# Mutations in a nanobody against threonylcarbamoyl-AMP synthase

The target is threonylcarbamoyl-AMP synthase from Shewanella amazonensis.

Target sequence: MLQVTPSQISGIIESGGVVAYPTEAVYGLGCDPDNDTAIQKLLAVKQRPWEKGLILIASSFDQLKPYIDLSRVTEAQLQAAFDKWPGPFTFVIPAKADVSPMLRGCFDTIAVRVSAHQDVRAMCYACQKPLVSTSANLAGEQPALTLAEVQTQLGDKIDAVVLGALGQSCQPSTIIDIQTGHIFRQG

Starting nanobody, numbered sequentially along the chain: EVQLVESGGGLVQPGRSLTLSCAASGSTFSNDADGWYRQAPGKQRELVAAIDNGRTYYADSVKGRFTISRDNAKNSIYLQMNSLRPEDTALYYCARLGGPLSDETYWGQGTQVTVSS

This is the structural model for those sequences.
Amino acid sequence: MLQVTPSQISGIIESGGVVAYPTEAVYGLGCDPDNDTAIQKLLAVKQRPWEKGLILIASSFDQLKPYIDLSRVTEAQLQAAFDKWPGPFTFVIPAKADVSPMLRGCFDTIAVRVSAHQDVRAMCYACQKPLVSTSANLAGEQPALTLAEVQTQLGDKIDAVVLGALGQSCQPSTIIDIQTGHIFRQG
Amino acid sequence: EVQLVESGGGLVQPGRSLTLSCAASGSTFSNDADGWYRQAPGKQRELVAAIDNGRTYYADSVKGRFTISRDNAKNSIYLQMNSLRPEDTALYYCARLGGPLSDETYWGQGTQVTVSS
């Protein structure tokens, strides 16, 4: 497992690597959202079923537009997301038809977030795209909170960890359906 | 509590058809996905077909042969299986997958489908 800075991550992502990185509350696990092989590697590490979907984390909404079917979302609905972003809010939004099932699961929506965390923003900027995001843990284990925990739990199963500090949140993001306002998870 | 009860399994010759049914009770999640899984001996359970708000998914091995449908009035999920092959032999499970990113899946008891001459 390599230890890298946020700016050094893009080559590993482009090569289909699975990486751990600090987020607001816990270490996240991520990869190239446009590389199905990388996503399958990430899911295998977690023993996570593909049908539940994954989150895309980004530095800006512009990075998320390629995955979203904007024709199915009103301006008022988008404004509700923009009022909370950047921040610890994940919105479930209608997905474009060509979005991989490995990202959206068996749903016609995609879960997306614009993060305020500086290291996350730096990584997404370096990659010029969003990253897949899920908690950095093996199946049945607690999410890693430190670099040492990432090394112990995941060090022989992933390609890199990004150096940095967790944010100030104690809770995972709130997950909201953009069209209905239904809260799937309260952070 | 959501409860799922499968029926319609059995022994069938290759090339024939079977319809699996799944009756759900307890609650309805109109924005939730439902699916059919199967587990062959010695293999991991795999998603065969899913339905979410009218959109369907099919595993490559069953595309064009299997059709999932849902009857909201009867709170029931169906799997029409045509052109059955010996490799379709498995225990078939109905599942309510919940919403996106959900940690919860509700499972039926399973119904055996055996395709053999």

All structures and outcomes here are computed predictions, not experimental measurements.

## R55->F, G99->V, E104->W

Compared with the starting design, the first parent, the R55->F, G99->V, E104->W mutant is predicted to bind far worse. In the parent, binder R55 rests against target D108, G99 grazes target F107 and F184, and the E104 backbone hydrogen-bonds to target K52. The mutant cannot be placed reliably, so its contacts offer no explanation.

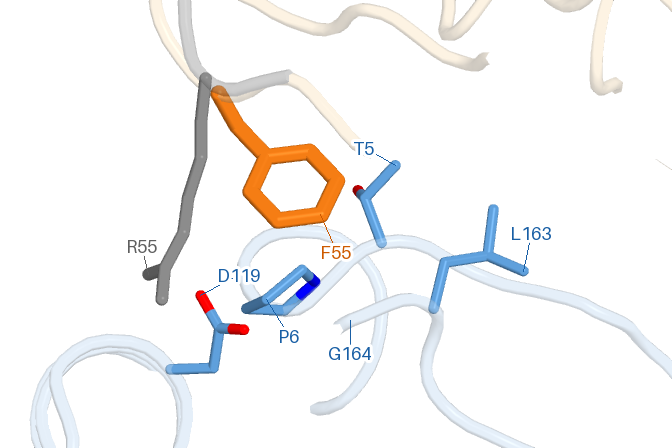
R55->F near target T5, P6 and D119, with the parent overlaid on the new pose (old side chain gray, new orange, target residues blue). Each close-up shows one of several predicted models, with close polar atoms joined by dashes; the text counts only contacts that most of the models share.

## L97->D, P100->L

The L97->D, P100->L mutant binds more weakly than the parent in the prediction. D97 forms a salt bridge with target K52, but L100 loses proline's packing against target V92, F107 and F184, and the binder shifts. The new charge pair apparently cannot replace that hydrophobic contact.

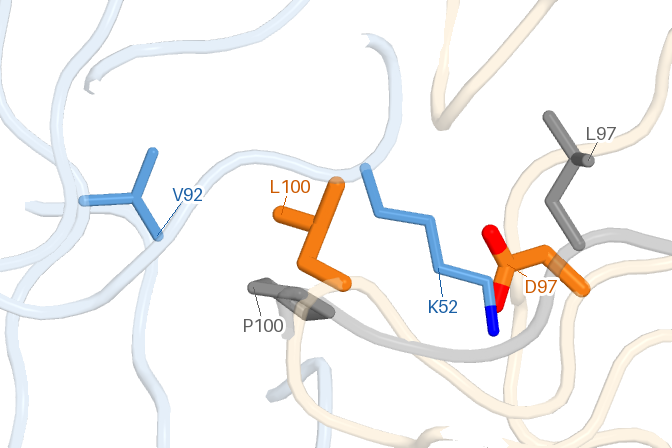
P100->L and L97->D with target K52 and V92, parent overlaid.

## L97->H, L101->V

Together, L97->H and L101->V weaken predicted affinity. H97 touches target K52 without the former backbone hydrogen bond. V101 keeps target L54 and I55 but loses G53, A111 and I175 as the binder shifts, perhaps because valine has less reach than leucine.

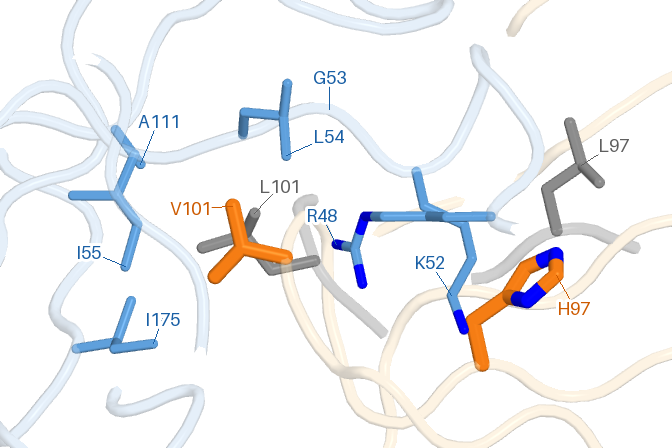
L101->V and L97->H with target K52, L54, I55, A111 and I175.

## L97->D, G99->Y, P100->S

The computed effect of L97->D, G99->Y and P100->S is to weaken binding greatly. No dependable complex emerges. Serine removes the proline ring that meets target V92, F107 and F184, a plausible cost that cannot be separated from the other mutations.

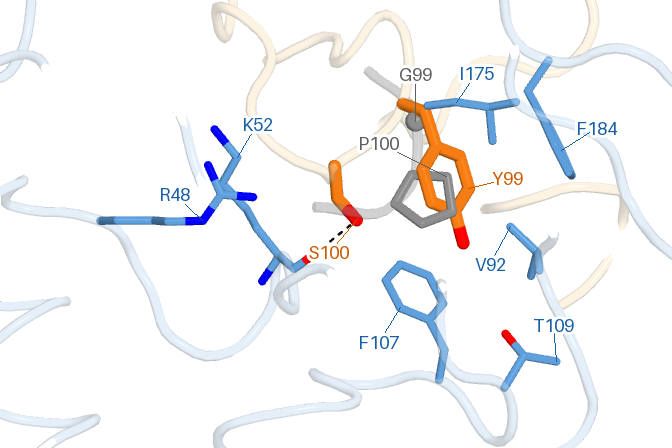
P100->S and G99->Y with target V92, F107 and F184, parent overlaid.

## Y57->R, L97->H, L101->I

Predicted affinity following Y57->R, L97->H and L101->I turns out far lower. Arginine replaces an aromatic ring that lies against target W50, while the other mutations alter residues whose backbones bond to target K52. The mutant's placement is too uncertain to show which matters.

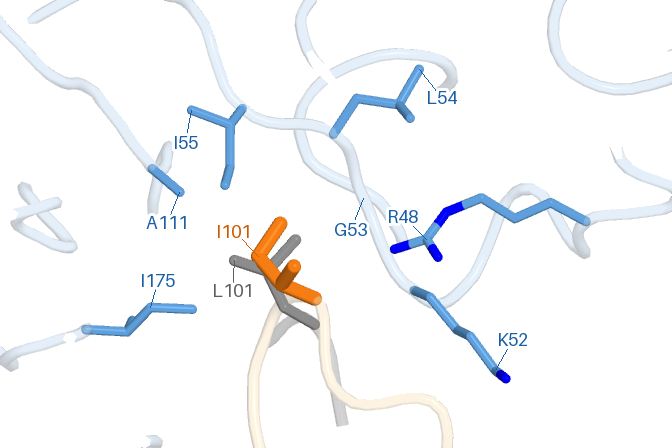
L101->I with target K52, L54, I55 and I175.

## Y57->F, L101->I

Against the parent, Y57->F with L101->I is expected to tie. The binder shifts, and F57 meets target C106 instead of W50. I101 loses the backbone bond to target K52 but touches I55, I175 and R185. New contacts with target H182 may compensate. The starting design remains the parent.

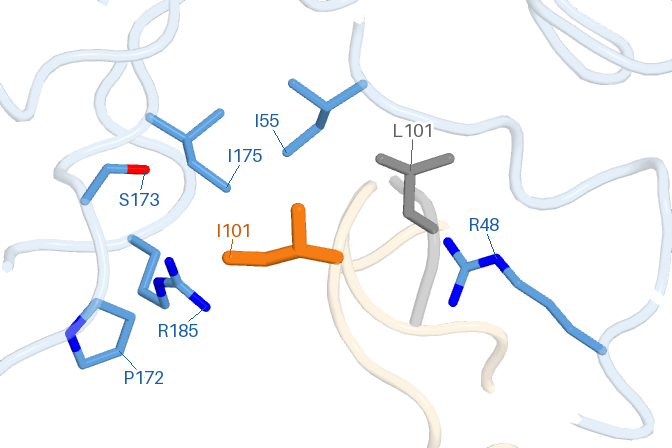
L101->I with target I55, I175 and R185, parent overlaid.

## S30->R, N31->Y, G99->Y

Compared with the parent, the S30->R, N31->Y, G99->Y mutant is predicted to bind better. N31 and G99 only skim the target, whereas Y31 lies against target H182 and F184, and Y99 also meets F184. R30 makes no stable contact, so the gain probably comes from the rings covering this aromatic patch. All three mutations are carried forward.

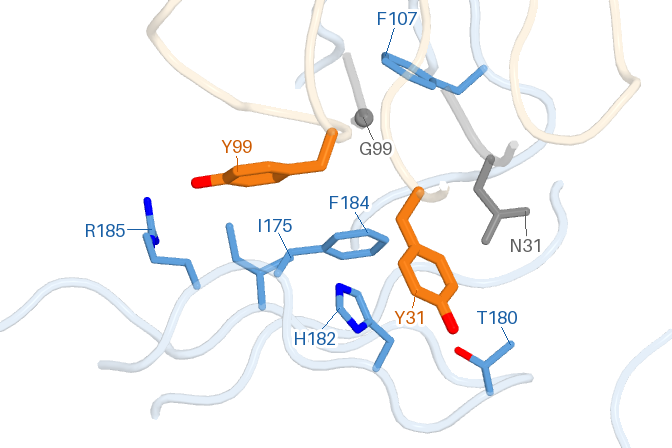
G99->Y and N31->Y with target F107, T180, H182 and F184.

## A50->K, E104->W

The A50->K, E104->W mutant is modelled to bind far more weakly than its parent. K50 keeps alanine's contact with target C106 and bonds to its backbone, but W104 loses the backbone bond to target K52. Binder A33 and L47 also leave target F107 and W50, and Y37 loses its bond to target E51. Lysine may be too long for this closely fitted surface.

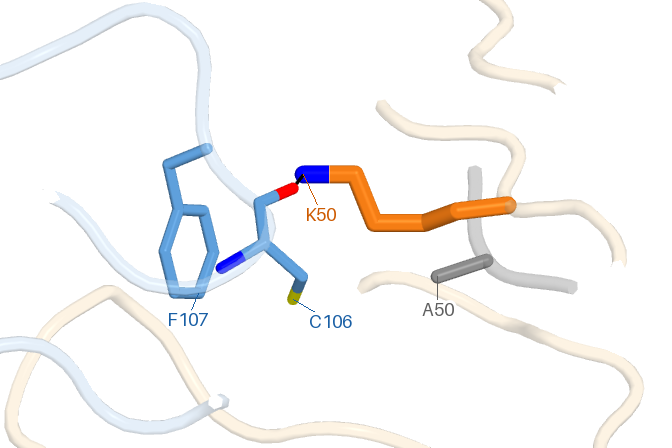
A50->K with target C106 and F107.

## P100->W, L101->D, S102->D

Computed affinity following P100->W, L101->D and S102->D is essentially unchanged, and the parent stays. In a shifted complex, W100 takes over target I55, A111 and I175 from L101, while D101 hardly engages. D102 trades bonds to target K52 for salt bridges with K46 and R48. These gains may be offset by Y31 losing its packing against target H182 and F184.

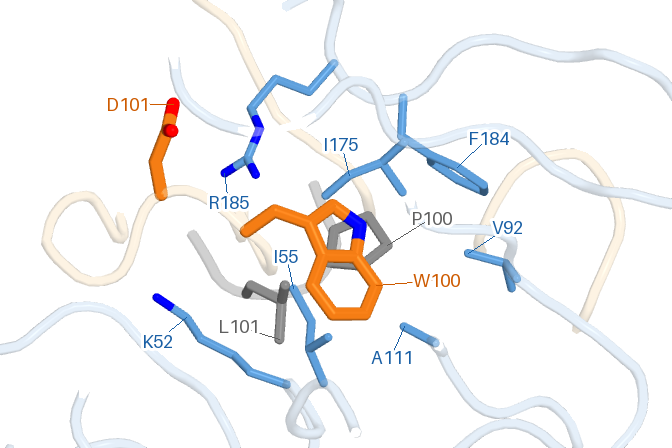
P100->W and L101->D with target I55, A111, I175 and F184, parent overlaid.

## A33->W, D103->Y

Against the parent, A33->W with D103->Y is expected to lose heavily, and no reliable binding arrangement appears. In the parent, A33 already touches target F107, while D103 only brushes target R48. Tryptophan may overfill the space beside F107, although neither mutation is tested alone.

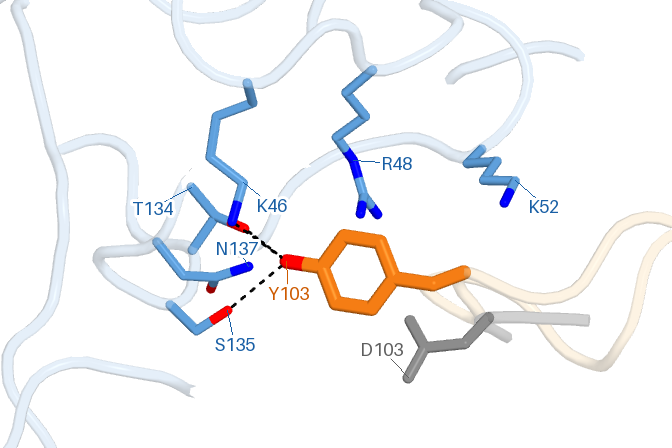
D103->Y with target K46, R48 and K52.

## A33->L, P100->Q

The A33->L, P100->Q mutant is predicted to be roughly equivalent to the parent and is not kept. L33 still meets target F107, but Q100 gives up proline's hydrophobic contacts. The binder shifts and its N53 gains a hydrogen bond to target H182, which may balance the loss.

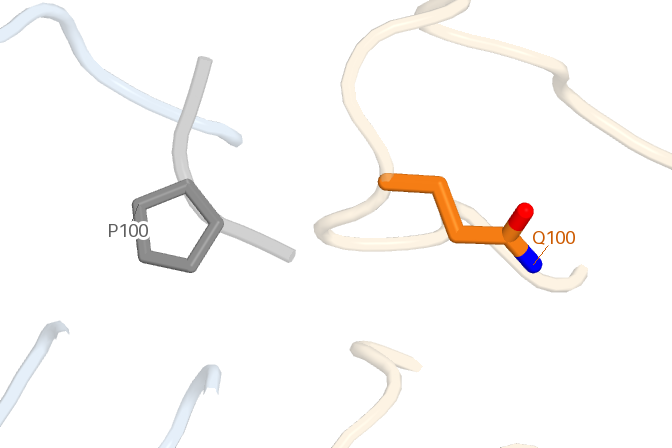
P100->Q with the parent overlaid and no target residue close enough to draw.

## L101->I, S102->W

The L101->I, S102->W mutant binds far more weakly than the parent in the prediction. I101 loses target L54, A111 and the backbone pairing with K52. W102 exchanges serine's side-chain bond to K52 for contact with target R185, and the binder shifts. Because L101->I appears in an earlier tie, the bulky tryptophan is the likelier cause.

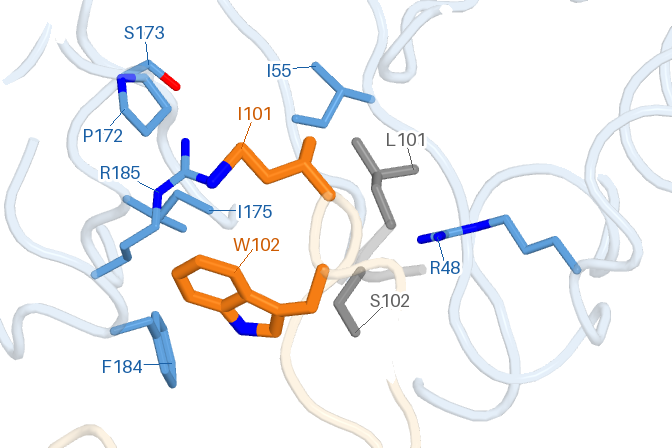
L101->I and S102->W with target R48, I55, I175 and R185, parent overlaid.

## R55->K, L97->M, L101->Q

Together, R55->K, L97->M and L101->Q weaken predicted affinity. K55 loses arginine's salt bridge to target D108 yet stays near the positive target R72. M97 keeps the backbone bond to target K52. Q101 bonds to the backbone of target S133 but loses L54, A111 and I175, possibly a poor exchange for nonpolar packing.

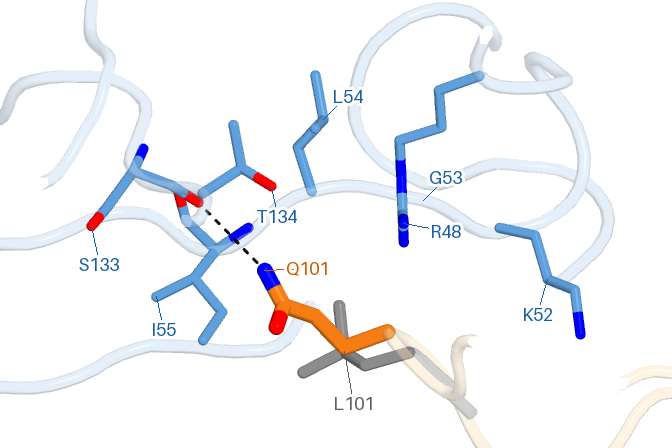
L101->Q with target K52, L54, I55 and S133.

## D52->A, Y57->F

The computed effect of D52->A and Y57->F is to leave binding about as it is, so neither is kept. A52 still touches target F107, and F57 still touches target W50 and C106. Neither the carboxylate nor the hydroxyl seems necessary for this packing.

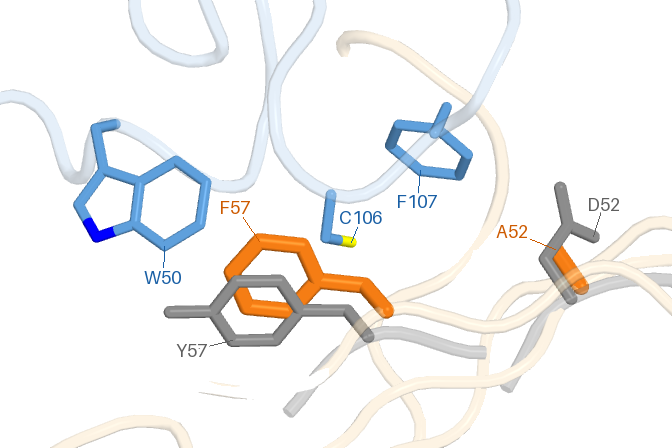
Y57->F and D52->A with target W50, C106 and F107.

## L101->D, S102->D

Predicted affinity following L101->D and S102->D turns out about the same, and the parent stays. The binder shifts, and D102 bonds through its backbone to target R48 and K52. D101 keeps target I55 and forms a salt bridge with R185, which may repay the loss of leucine's other contacts.

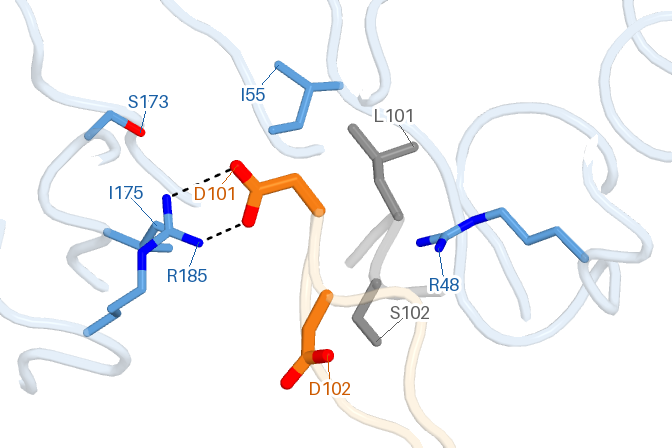
L101->D and S102->D with target R48, I55 and R185, parent overlaid.

## D52->N, R55->Y

Against the parent, D52->N with R55->Y is expected to win by a wide margin. N52 keeps target F107 and adds a hydrogen bond to the C106 backbone. Y55 gives up the salt bridge to target D108 but lies across C106, F107 and D108 and bonds to R104. Broader packing and relief of repulsion from target R72 plausibly contribute. Both mutations are carried forward.

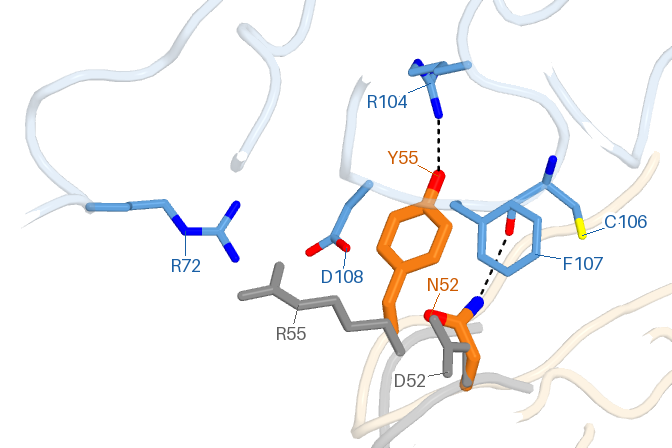
R55->Y and D52->N with target R72, R104, C106, F107 and D108.

## L101->D, E104->W

The L101->D, E104->W mutant is predicted to be about equivalent to the parent and is not kept. Both positions retain their backbone bonds to target K52. D101 sheds most of leucine's packing but gains a salt bridge with target R48, a possible compensation. Tolerance of W104 here points toward A50->K as the cause of the earlier loss, though the parents differ.

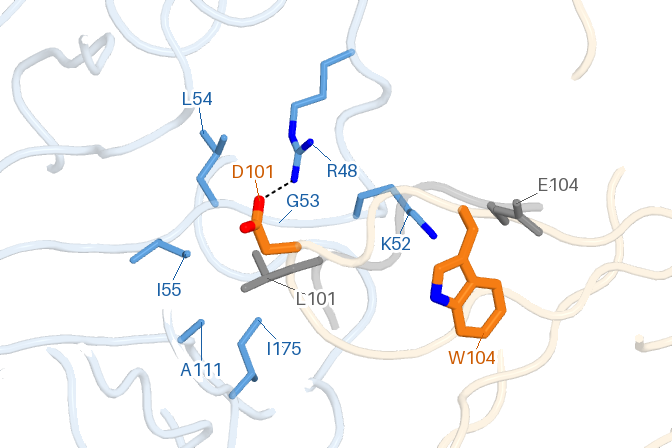
L101->D and E104->W with target R48, K52 and I55.

## F29->S, G98->P

Together, F29->S and G98->P improve predicted affinity, and both are kept. F29 has no stable target contact, G98 only grazes target F107, and neither replacement engages steadily, so direct contacts do not explain the gain. The loops may settle differently, since binder R30 now reaches target T180 and Y31 bonds to target D177, although some hydrogen bonds elsewhere disappear.

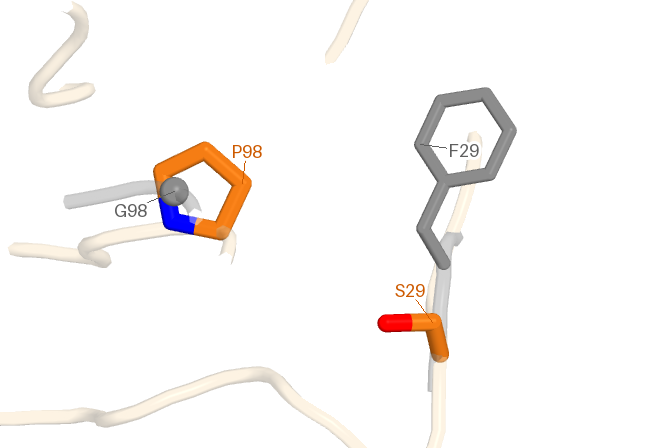
F29->S and G98->P, with no target residue close enough to draw.

## The resulting design

The best design carries F29->S, S30->R, N31->Y, D52->N, R55->Y, G98->P and G99->Y. It is predicted to bind far better than the start, with a confidently modelled interface.

Final sequence: EVQLVESGGGLVQPGRSLTLSCAASGSTSRYDADGWYRQAPGKQRELVAAINNGYTYYADSVKGRFTISRDNAKNSIYLQMNSLRPEDTALYYCARLPYPLSDETYWGQGTQVTVSS

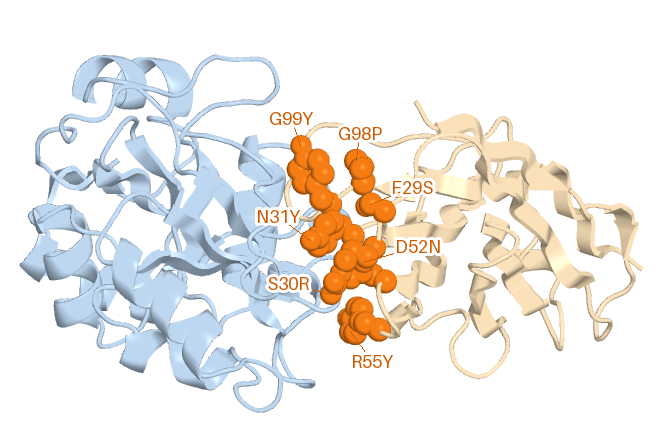
The final complex, with the target pale blue, the binder pale orange and side chains that differ from the start as orange spheres.

## What the target wants from a binder

The predictions favor tyrosines at binder positions 31 and 99, which together cover target H182 and F184, and a tyrosine at 55 with a neutral asparagine at 52 along target C106 to D108. Serine at 29 with proline at 98 appears to help indirectly. These mutations arrive in groups, so their individual shares are unknown.

The favored interface also keeps small A33 and A50 against target F107 and C106, Y37 bonded to target E51, and L47 and an aromatic residue at 57 against target W50. In CDR3, P100 covers target V92 and F107, while L101 pairs its backbone with target K52 and contacts L54, I55 and A111. Mutants with aspartate at 101, near the target's basic residues, only tie.

The predictions argue against replacing binder L97, since every mutant that does so fares worse, though always alongside other changes. They also disfavor the combinations that place tryptophan at 33 or 102, lysine at 50 or arginine at 57. No mutant that shifts the binder on the target improves predicted binding.